The starting design was an antibody Fv modelled against an RNA-binding S4 domain-containing protein from Alphaproteobacteria.

Target sequence: MDRQRLDKWLWHARVVKTRTDAAALVAKGRVRINGARQTSPGHAVKAGEVLTITLDSRVRILKITGFAERRGDSAAARAIYVDLQPAPE

Starting design: VH: QVQLVQSGAEVKKPGSSVKVSCKASGGTFSDKYVHWVRQAPGQGLEWMGGILPKYGTTDYNQRFKGRVTITADESTSTAYMELSSLRSEDTAVYYCAREPKGVSDVKLLYYWGQGTLVTVSS VL: DIVMTQTPLSLSVTPGQPASISCRSSQSLKNSNGIEYLHWYLQKPGQSPQLLIYFVVILQSGVPDRFSGSGSGTDFTLKISRVEAEDVGVYYCMQALQYPYTFGQGTKLEIK

Backbone model:
């Protein structure tokens, strides 16, 4: 597997609780891929792309490193990205 | 609210040494690298070296060939850069910069001090 | 040492017009996890350098959307879609893949 829908990937990565929430987040313009805003939830993402995700309470910055066939637990989610965000101090 | 505050400007004679301080506040100190970068008047930026205070681990740019010594005092959250055998070419603004806190190896000059002008003149 | 080469070294831009700055490294800036250690800094007149863009594409907090970063491997670009007076200063790319960290020569941006 070398690509996946943006909304599905966000759901598998546990950025949001439901796939519907993932699609809404994307459609609202809260997601950038390599710095460019993406509003199509079905847009295919690839390994190596960097997502900037603006949530209500925080921003996530994730580099895609893989794709899952299904939504797993938290460990499975962490296995498909590298977190690039500087942590709050 | 992490802040890096450097010591004041200095005027030095050739052959002497200078020691610039960089006091950190508003964050952790010991487990993040503090780096030193200089800028000669009208010139670009040059990385000099860095220290990881927790272990005292230092890394130096070989261009300075042992003239630079970087140290840290965890009790005061202060890093120091000492440059010896000063020459007129060492006239520059000296900056400290600190890496951010992160979940991966974040090698990034994220927080910057205000800079310290060191003038070397005969 | 990894050599960083910026072009152009100087830009003079009418307000509202775009600007583009190229940065080329002498070797790939990717680590074993595919993370690219290429950062952009802006030094405004009389100020310390400030982080603008990190890991090629990520805007630092507070940086306006008219700034963007792109590129991969050895070729990287910073773009300003519409230059404003506050954008004047010197832009530096920097690699942090390995010590010594190295900067490009800088690109001075001025308003016409």
């Amino acid at each position: 597997m070398d690509r996946q829908r943006l909304d599905k990937w966000l759901w598998h990565a546990r950025v949001v609780k439901t796939r519907t929430d993932a699609a809404a987040l994307v459609a609202k313009g809260r997601v950038r891929i390599n710095g460019a805003r993406q509003t199509s939830p079905g847009h295919a993402v690839k390994a190596g792309e960097v997502l900037t995700i603006t949530l209500d309470s925080r921003v996530r910055i994730l580099k895609i490193t893989g794709f899952a066939e299904r939504r797993g637990d938290s460990a499975a989610a962490r296995a498909i990205y590298v977190d690039l965000q500087p942590a709050p101090e | 609210q992490v802040q890096l505050v450097q010591s004041g400007a200095e005027v030095k004679k050739p052959g002497s040494s200078v020691k610039v301080s960089c006091k950190a506040s508003g964050g952790t100190f010991s487990d993040k690298y503090v780096h030193w970068v200089r800028q000669a008047p009208g010139q670009g930026l040059e990385w000099m070296g860095g220290i990881l205070p927790k272990y005292g681990t230092t890394d130096y740019n070989q261009r300075f060939k042992g003239r630079v010594t970087i140290t840290a005092d965890e009790s005061t959250s202060t890093a120091y850069m000492e440059l010896s055998s000063l020459r007129s070419e060492d006239t520059a603004v000296y900056y400290c910069a600190r890496e951010p806190k992160g979940v991966s190896d974040v090698k990034l000059l994220y927080y910057w001090g205000q800079g310290t002008l060191v003038t070397v003149s005969s | 040492d990894i050599v960083m080469t910026q072009t152009p070294l100087s830009l003079s831009v009418t307000p509202g017009q775009p600007a583009s700055i190229s940065c080329r490294s002498s070797q790939s800036l990717k680590n074993s996890n595919g993370i690219e250690y290429l950062h952009w800094y802006l030094q405004k007149p009389g100020q310390s350098p400030q982080l603008l863009i990190y890991f090629v594409v990520i805007l630092q907090s507070g940086v306006p959307d008219r700034f963007s970063g792109s590129g991969s491997g050895t070729d990287f670009t910073l773009k300003i879609s519409r230059v404003e007076a506050e954008d004047v200063g010197v832009y530096y790319c920097m690699q942090a893949l390995q010590y010594p960290y190295t900067f490009g020569q800088g690109t001075k941006l001025e308003i016409k």

The Fv sat along the target's C-terminal segment and the neighbouring strands. With each chain numbered sequentially, CDR-H3 followed the target from Asp83 to the terminal Glu89, which formed a salt bridge with VH Arg98. CDR-L1 and CDR-L2 covered a hydrophobic patch made of target Val50, Ile61, Val82 and Leu84. All structures and binding outcomes described here were computed, and none was measured.

Under VH p.Thr28Met, predicted binding to the target was unaffected. This CDR-H1 residue hydrogen-bonded to target Glu89 through its backbone, which methionine could do just as threonine had. The starting design remained the running best.

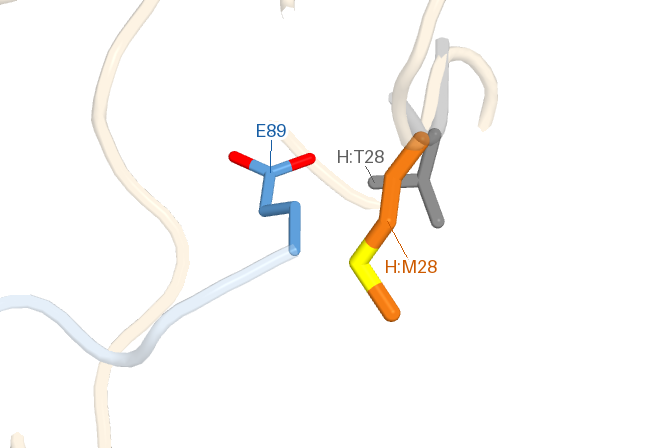
VH p.Thr28Met beside target Glu89, with the old side chain in gray, the new one in orange and the target in blue. These views use one predicted model apiece and draw its polar contacts as dashes; the text follows the consensus of the predictions, so the two can differ.

For VL p.Phe55Leu, the prediction was no change from the running best. Leucine took over the ring's contact between CDR-L2 and target Leu84, apparently well enough, although VL Ile35 lost touch with target Val82. Phenylalanine was retained.

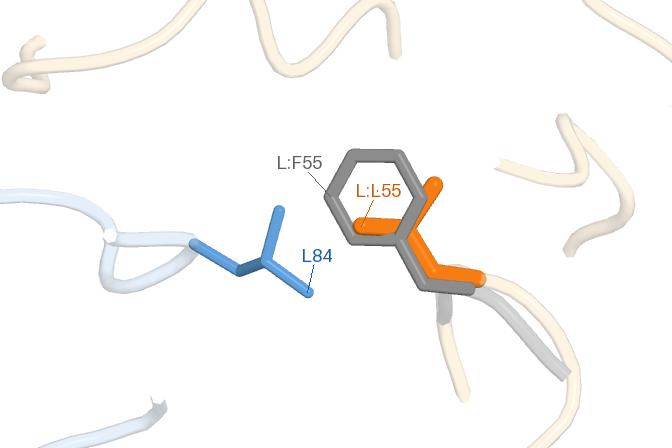
VL p.Phe55Leu beside target Leu84.

Modelled binding after VH p.Ser104Gly remained comparable. Glycine gave up the serine's hydrogen bond to the backbone of target Asp83 and made no stable contact of its own, suggesting that this CDR-H3 bond contributed little. The mutation was not kept.

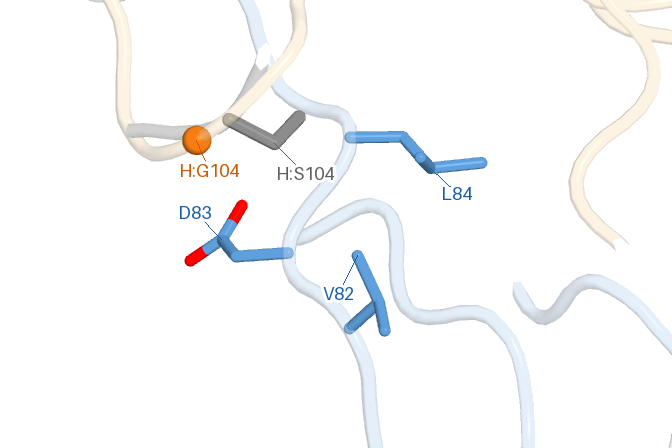
VH p.Ser104Gly with target Val82, Asp83 and Leu84.

The VL p.Phe55Met variant was expected to bind more weakly than the running best. Phenylalanine had rested on target Leu84, but the methionine variant could not be placed reliably, so its contacts offered no explanation. Since leucine had been tolerated, hydrophobic character alone seemed insufficient here.

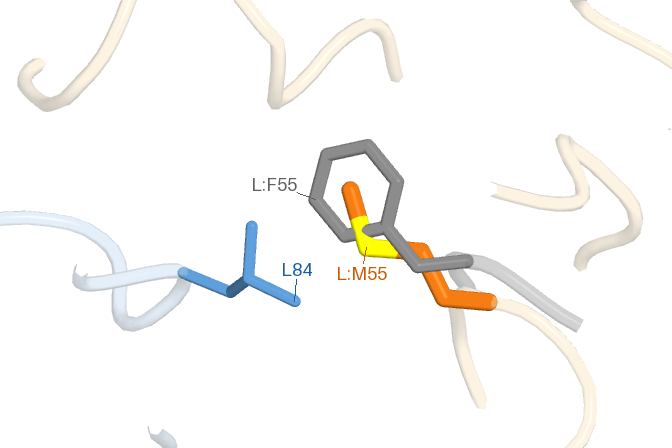
VL p.Phe55Met beside target Leu84.

The complex bearing VH p.Val103Asn and VL p.Leu59Gln was predicted to be far tighter than with the running best. In CDR-H3, valine had merely leaned on target Asp83, whereas asparagine hydrogen-bonded to its backbone, and a polar amide plausibly suited that spot better. VH Ser104 lost its own bond to that backbone, and VH Val106 gained contact with target Leu84. VL residue 59, in CDR-L2, had no stable target contact in either form, but an indirect effect was possible and neither mutation could be credited alone. Both were carried forward.

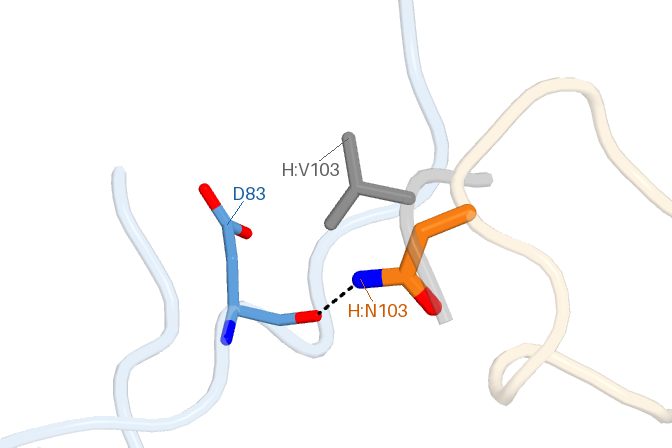
VH p.Val103Asn beside target Asp83.

With VH p.Gly27Pro, binding was expected to be comparable. Proline in CDR-H1 lay against target Glu89, which glycine had only grazed, but VH Thr28 lost its backbone hydrogen bond to the same residue. Gain and loss may have cancelled, and glycine stayed.

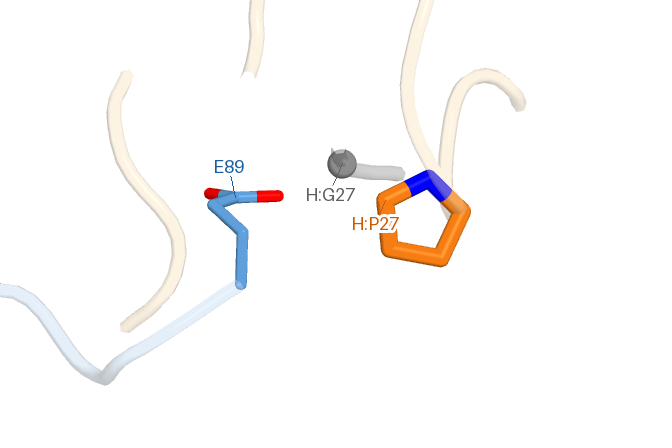
VH p.Gly27Pro beside target Glu89.

Under VH p.Val106Phe, computed binding was essentially unchanged. The ring extended this CDR-H3 contact from target Leu84 to Gln85 and Pro86. However, VH Pro100 left target Pro86, VH Lys101 lost a backbone hydrogen bond to target Glu89, and the bond to target Asp83 passed from VH Asn103 back to VH Ser104. The extra bulk seemed only to redistribute contacts, and it was not adopted.

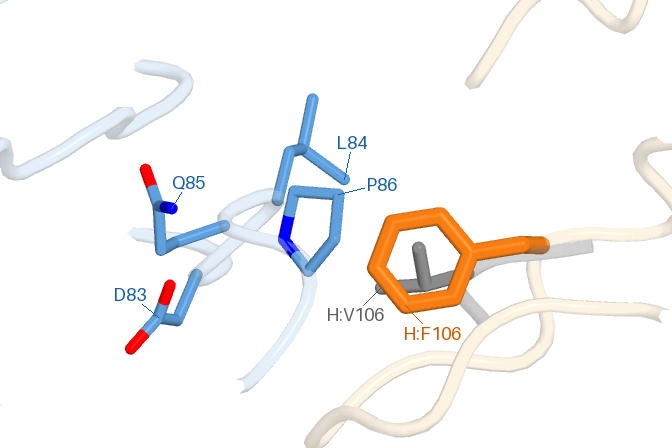
VH p.Val106Phe with target Asp83, Leu84, Gln85 and Pro86.

For VH p.Tyr110Arg, the prediction was a large regression from the running best. The CDR-H3 tyrosine had lain against target Pro86, while arginine found no lasting partner. VH Val106 reached that proline instead, and VH Thr28 lost its bond to target Glu89. Aromatic faces pack well against proline rings, a fit that a flexible, charged side chain probably could not reproduce.

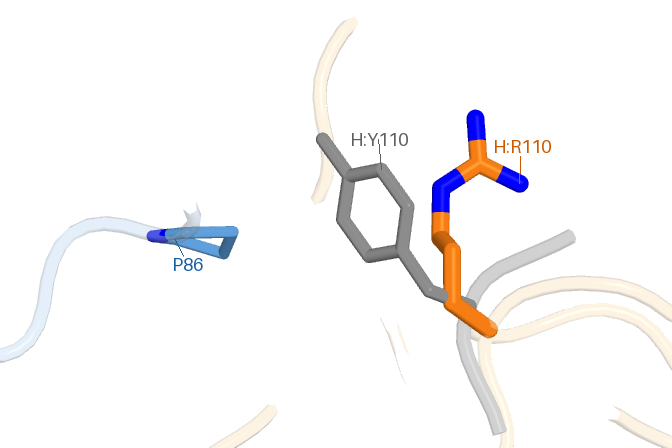
VH p.Tyr110Arg beside target Pro86.

Modelled binding after VL p.Val57Ser deteriorated. The CDR-L2 valine had touched target Asn34 and Val50, but serine reached only Asn34, and neighbouring VL Ile58 lost contact with target Leu84. A small polar residue likely left this edge of the hydrophobic patch poorly covered.

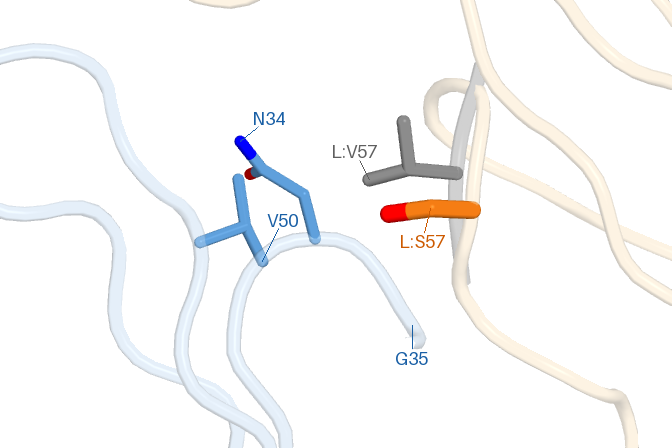
VL p.Val57Ser with target Asn34, Gly35 and Val50.

The VL p.Ile35Val variant was expected to bind more strongly than the running best. Isoleucine in CDR-L1 had contacted target Lys63 and Leu84, whereas valine sat against target Val82 and Leu84. Shorter by one carbon, it may have nested more easily against these two aliphatic side chains. This variant became the running best.

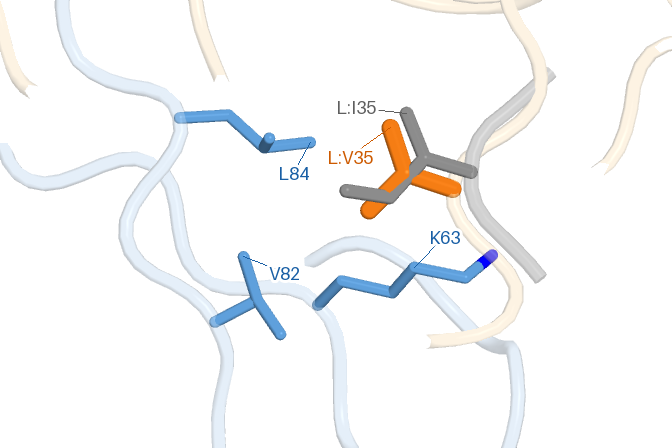
VL p.Ile35Val with target Lys63, Val82 and Leu84.

The complex bearing VL p.Ile58Met was predicted to be far looser than with the running best. Methionine kept the CDR-L2 contacts with target Val50 and Ile61 but not Leu84. VH Asp105 and VL Val35 both came away from target Val82, and VH Asn103 lost its bond to target Asp83. These scattered losses suggested that the stiffer, branched isoleucine helped seat both chains.

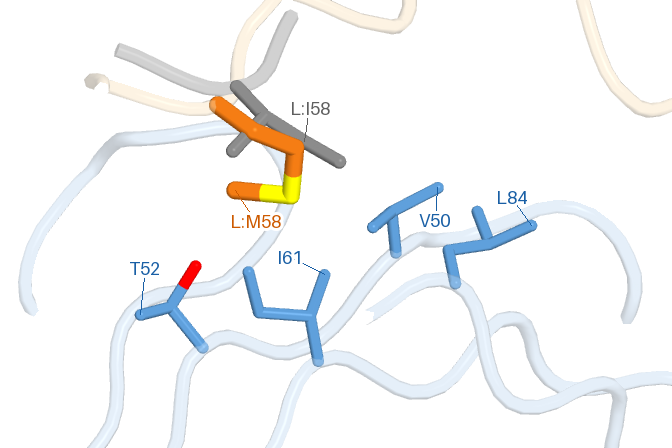
VL p.Ile58Met with target Val50, Thr52, Ile61 and Leu84.

With VH p.Lys101Thr and VL p.Asn33Asp together, binding was expected to be much poorer. In CDR-H3, threonine kept the backbone pairing with target Ala87 and made side-chain hydrogen bonds to Ala87 and Glu89, but lacked lysine's packing against Ala87. In CDR-L1, aspartate scarcely reached target Val82, where asparagine had rested. VH Asn103, Asp105 and Val106 also lost their respective contacts with target Asp83, Val82 and Leu84. Both mutations made the binder more negative near an acidic target segment, a possible cause, though their effects could not be separated.

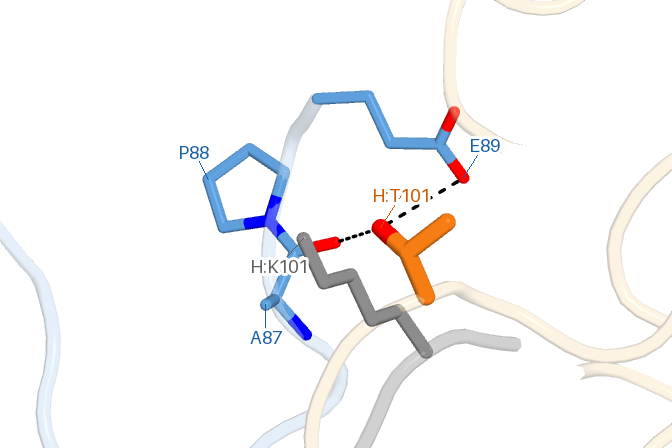
VH p.Lys101Thr with target Ala87, Pro88 and Glu89.

Under VH p.Gly27Lys, predicted binding was unaffected. Glycine had brushed target Glu89, and lysine formed no persistent contact despite its complementary charge. VH Thr28 simply switched from a backbone to a side-chain hydrogen bond with that glutamate. The running best stood.

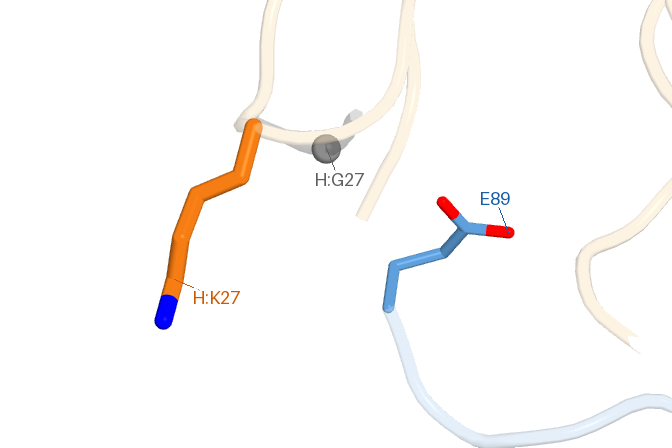
VH p.Gly27Lys near target Glu89.

For VH p.Gly26Ala with VL p.Phe55Val, the prediction was a large regression from the running best. Alanine in CDR-H1 lost glycine's marginal contact with target Glu89, and valine only skimmed target Leu84, which phenylalanine had covered. Valine was plausibly too short, but replacing glycine could also have strained its loop, so the loss could not be assigned to either.

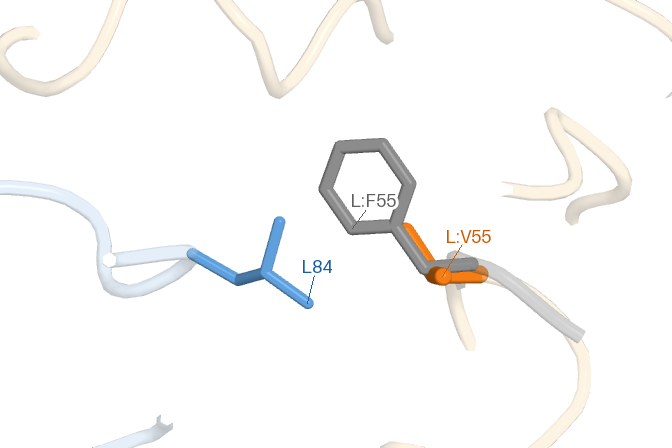
VL p.Phe55Val beside target Leu84.

Modelled binding after VL p.Asn33Lys improved. Both residues lay against target Val82, so the contacts did not explain the gain. Lysine's longer aliphatic stem or its positive charge might have helped, although no new salt bridge appeared. The mutation was carried forward.

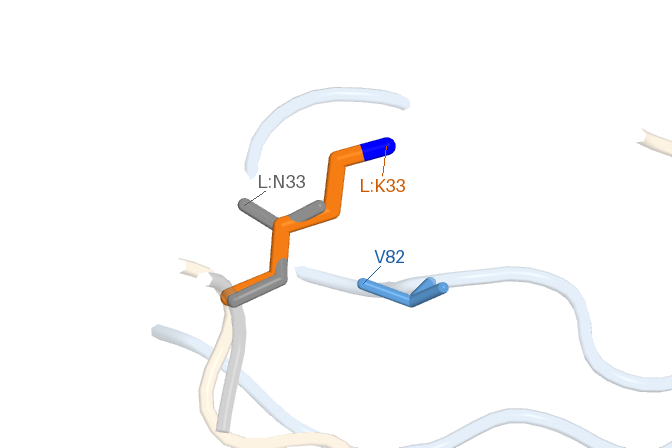
VL p.Asn33Lys beside target Val82.

The VL p.Val57Ile variant was expected to bind more weakly than the running best. Isoleucine touched target Asn34 and Val50 just as valine had, leaving no visible cause. Taken with the serine result, this hinted at a site that needed a hydrophobic group but had little spare room.

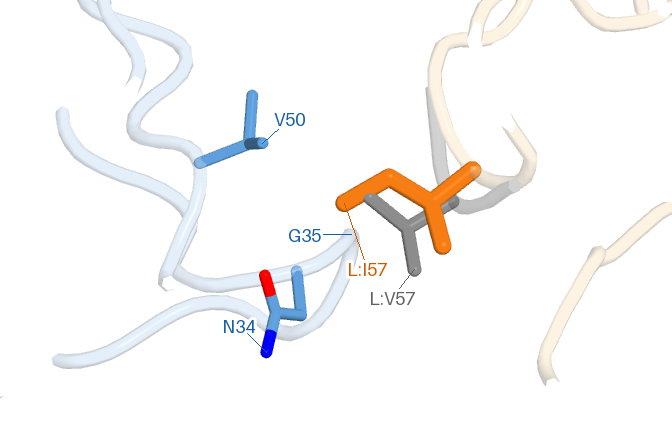
VL p.Val57Ile with target Asn34, Gly35 and Val50.

The complex bearing VH p.Lys101Trp was predicted to be far looser than with the running best. Tryptophan still touched target Ala87 but lost the backbone hydrogen bonds to Ala87 and Glu89, and neither it nor VH Tyr111 packed against that glutamate. A new salt bridge from VH Lys32 to target Glu89 and a contact from VL Tyr54 to target Ile61 did not compensate. The bulky indole probably pushed the two backbones apart.

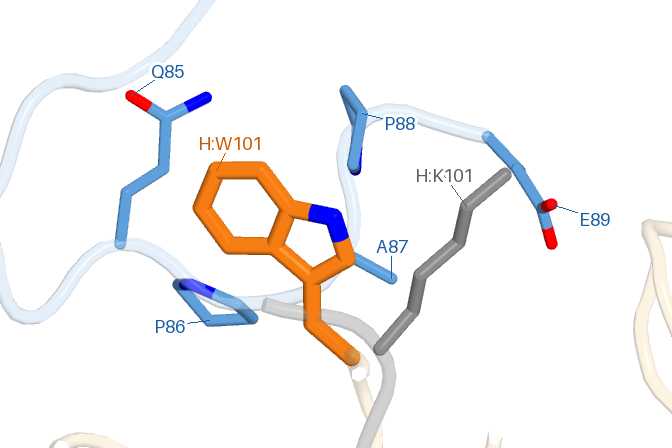
VH p.Lys101Trp with target Gln85, Pro86, Ala87, Pro88 and Glu89.

With VH p.Tyr111Lys, binding was expected to be poorer. The CDR-H3 tyrosine had both hydrogen-bonded to and lain against target Glu89, while lysine did neither. VH Thr28 and Lys101 also lost their hold on that residue, and new contacts from VH Val106 to target Pro86 and VL Tyr54 to target Ile61 did not make up the difference. The ring and hydroxyl apparently positioned the target's terminus better than a positive charge could.

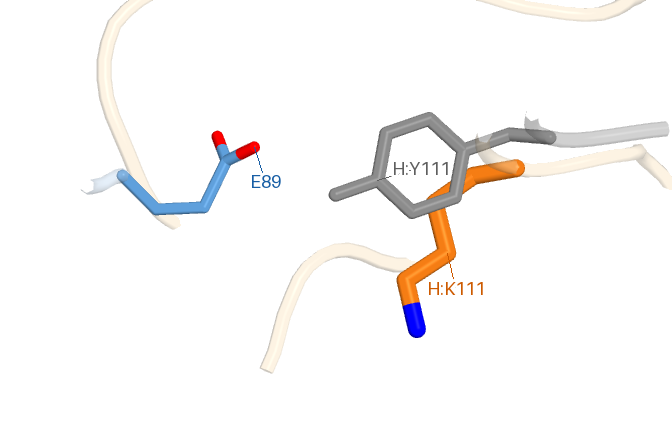
VH p.Tyr111Lys near target Glu89.

The best design overall carried VH p.Val103Asn together with VL p.Asn33Lys, p.Ile35Val and p.Leu59Gln. It was predicted to bind far better than the starting design, and its interface was modelled with confidence.

Final design: VH: QVQLVQSGAEVKKPGSSVKVSCKASGGTFSDKYVHWVRQAPGQGLEWMGGILPKYGTTDYNQRFKGRVTITADESTSTAYMELSSLRSEDTAVYYCAREPKGNSDVKLLYYWGQGTLVTVSS VL: DIVMTQTPLSLSVTPGQPASISCRSSQSLKNSKGVEYLHWYLQKPGQSPQLLIYFVVIQQSGVPDRFSGSGSGTDFTLKISRVEAEDVGVYYCMQALQYPYTFGQGTKLEIK

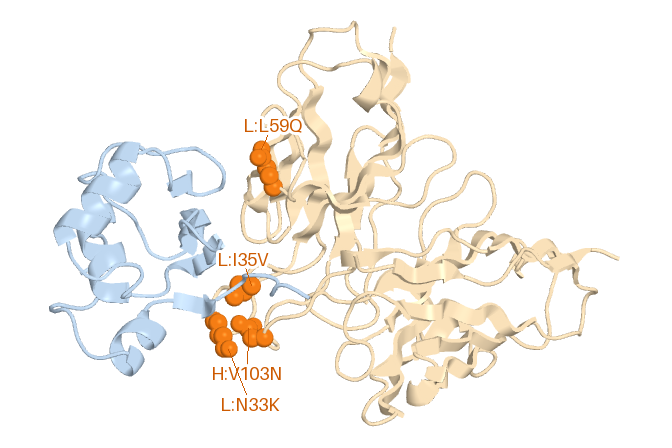
The final complex, with the target in pale blue, the binder in pale orange and side chains that differ from the start as orange spheres.

Overall, the predictions favored a binder that held the target's C-terminal tail with CDR-H3. This meant tyrosine at VH 110 against target Pro86, tyrosine at VH 111 joining VH Arg98 on target Glu89, and lysine at VH 101 pairing its backbone with target Ala87. Asparagine at VH 103, facing target Asp83, was favored in combination with glutamine at VL 59. On the target's hydrophobic patch, the preference was for closely sized side chains: valine at VL 35 and 57, isoleucine at VL 58, and phenylalanine or leucine at VL 55, with lysine alongside at VL 33.

The predictions disfavored exchanging either tyrosine for a basic residue, tryptophan at VH 101, methionine at VL 55 or 58, and serine or isoleucine at VL 57. They also penalized two pairs, VH Thr101 with VL Asp33 and VH Ala26 with VL Val55. The substitutions tried at VH 27, 28, 104 and 106 made little difference, and additional contacts did not by themselves signal better predicted binding.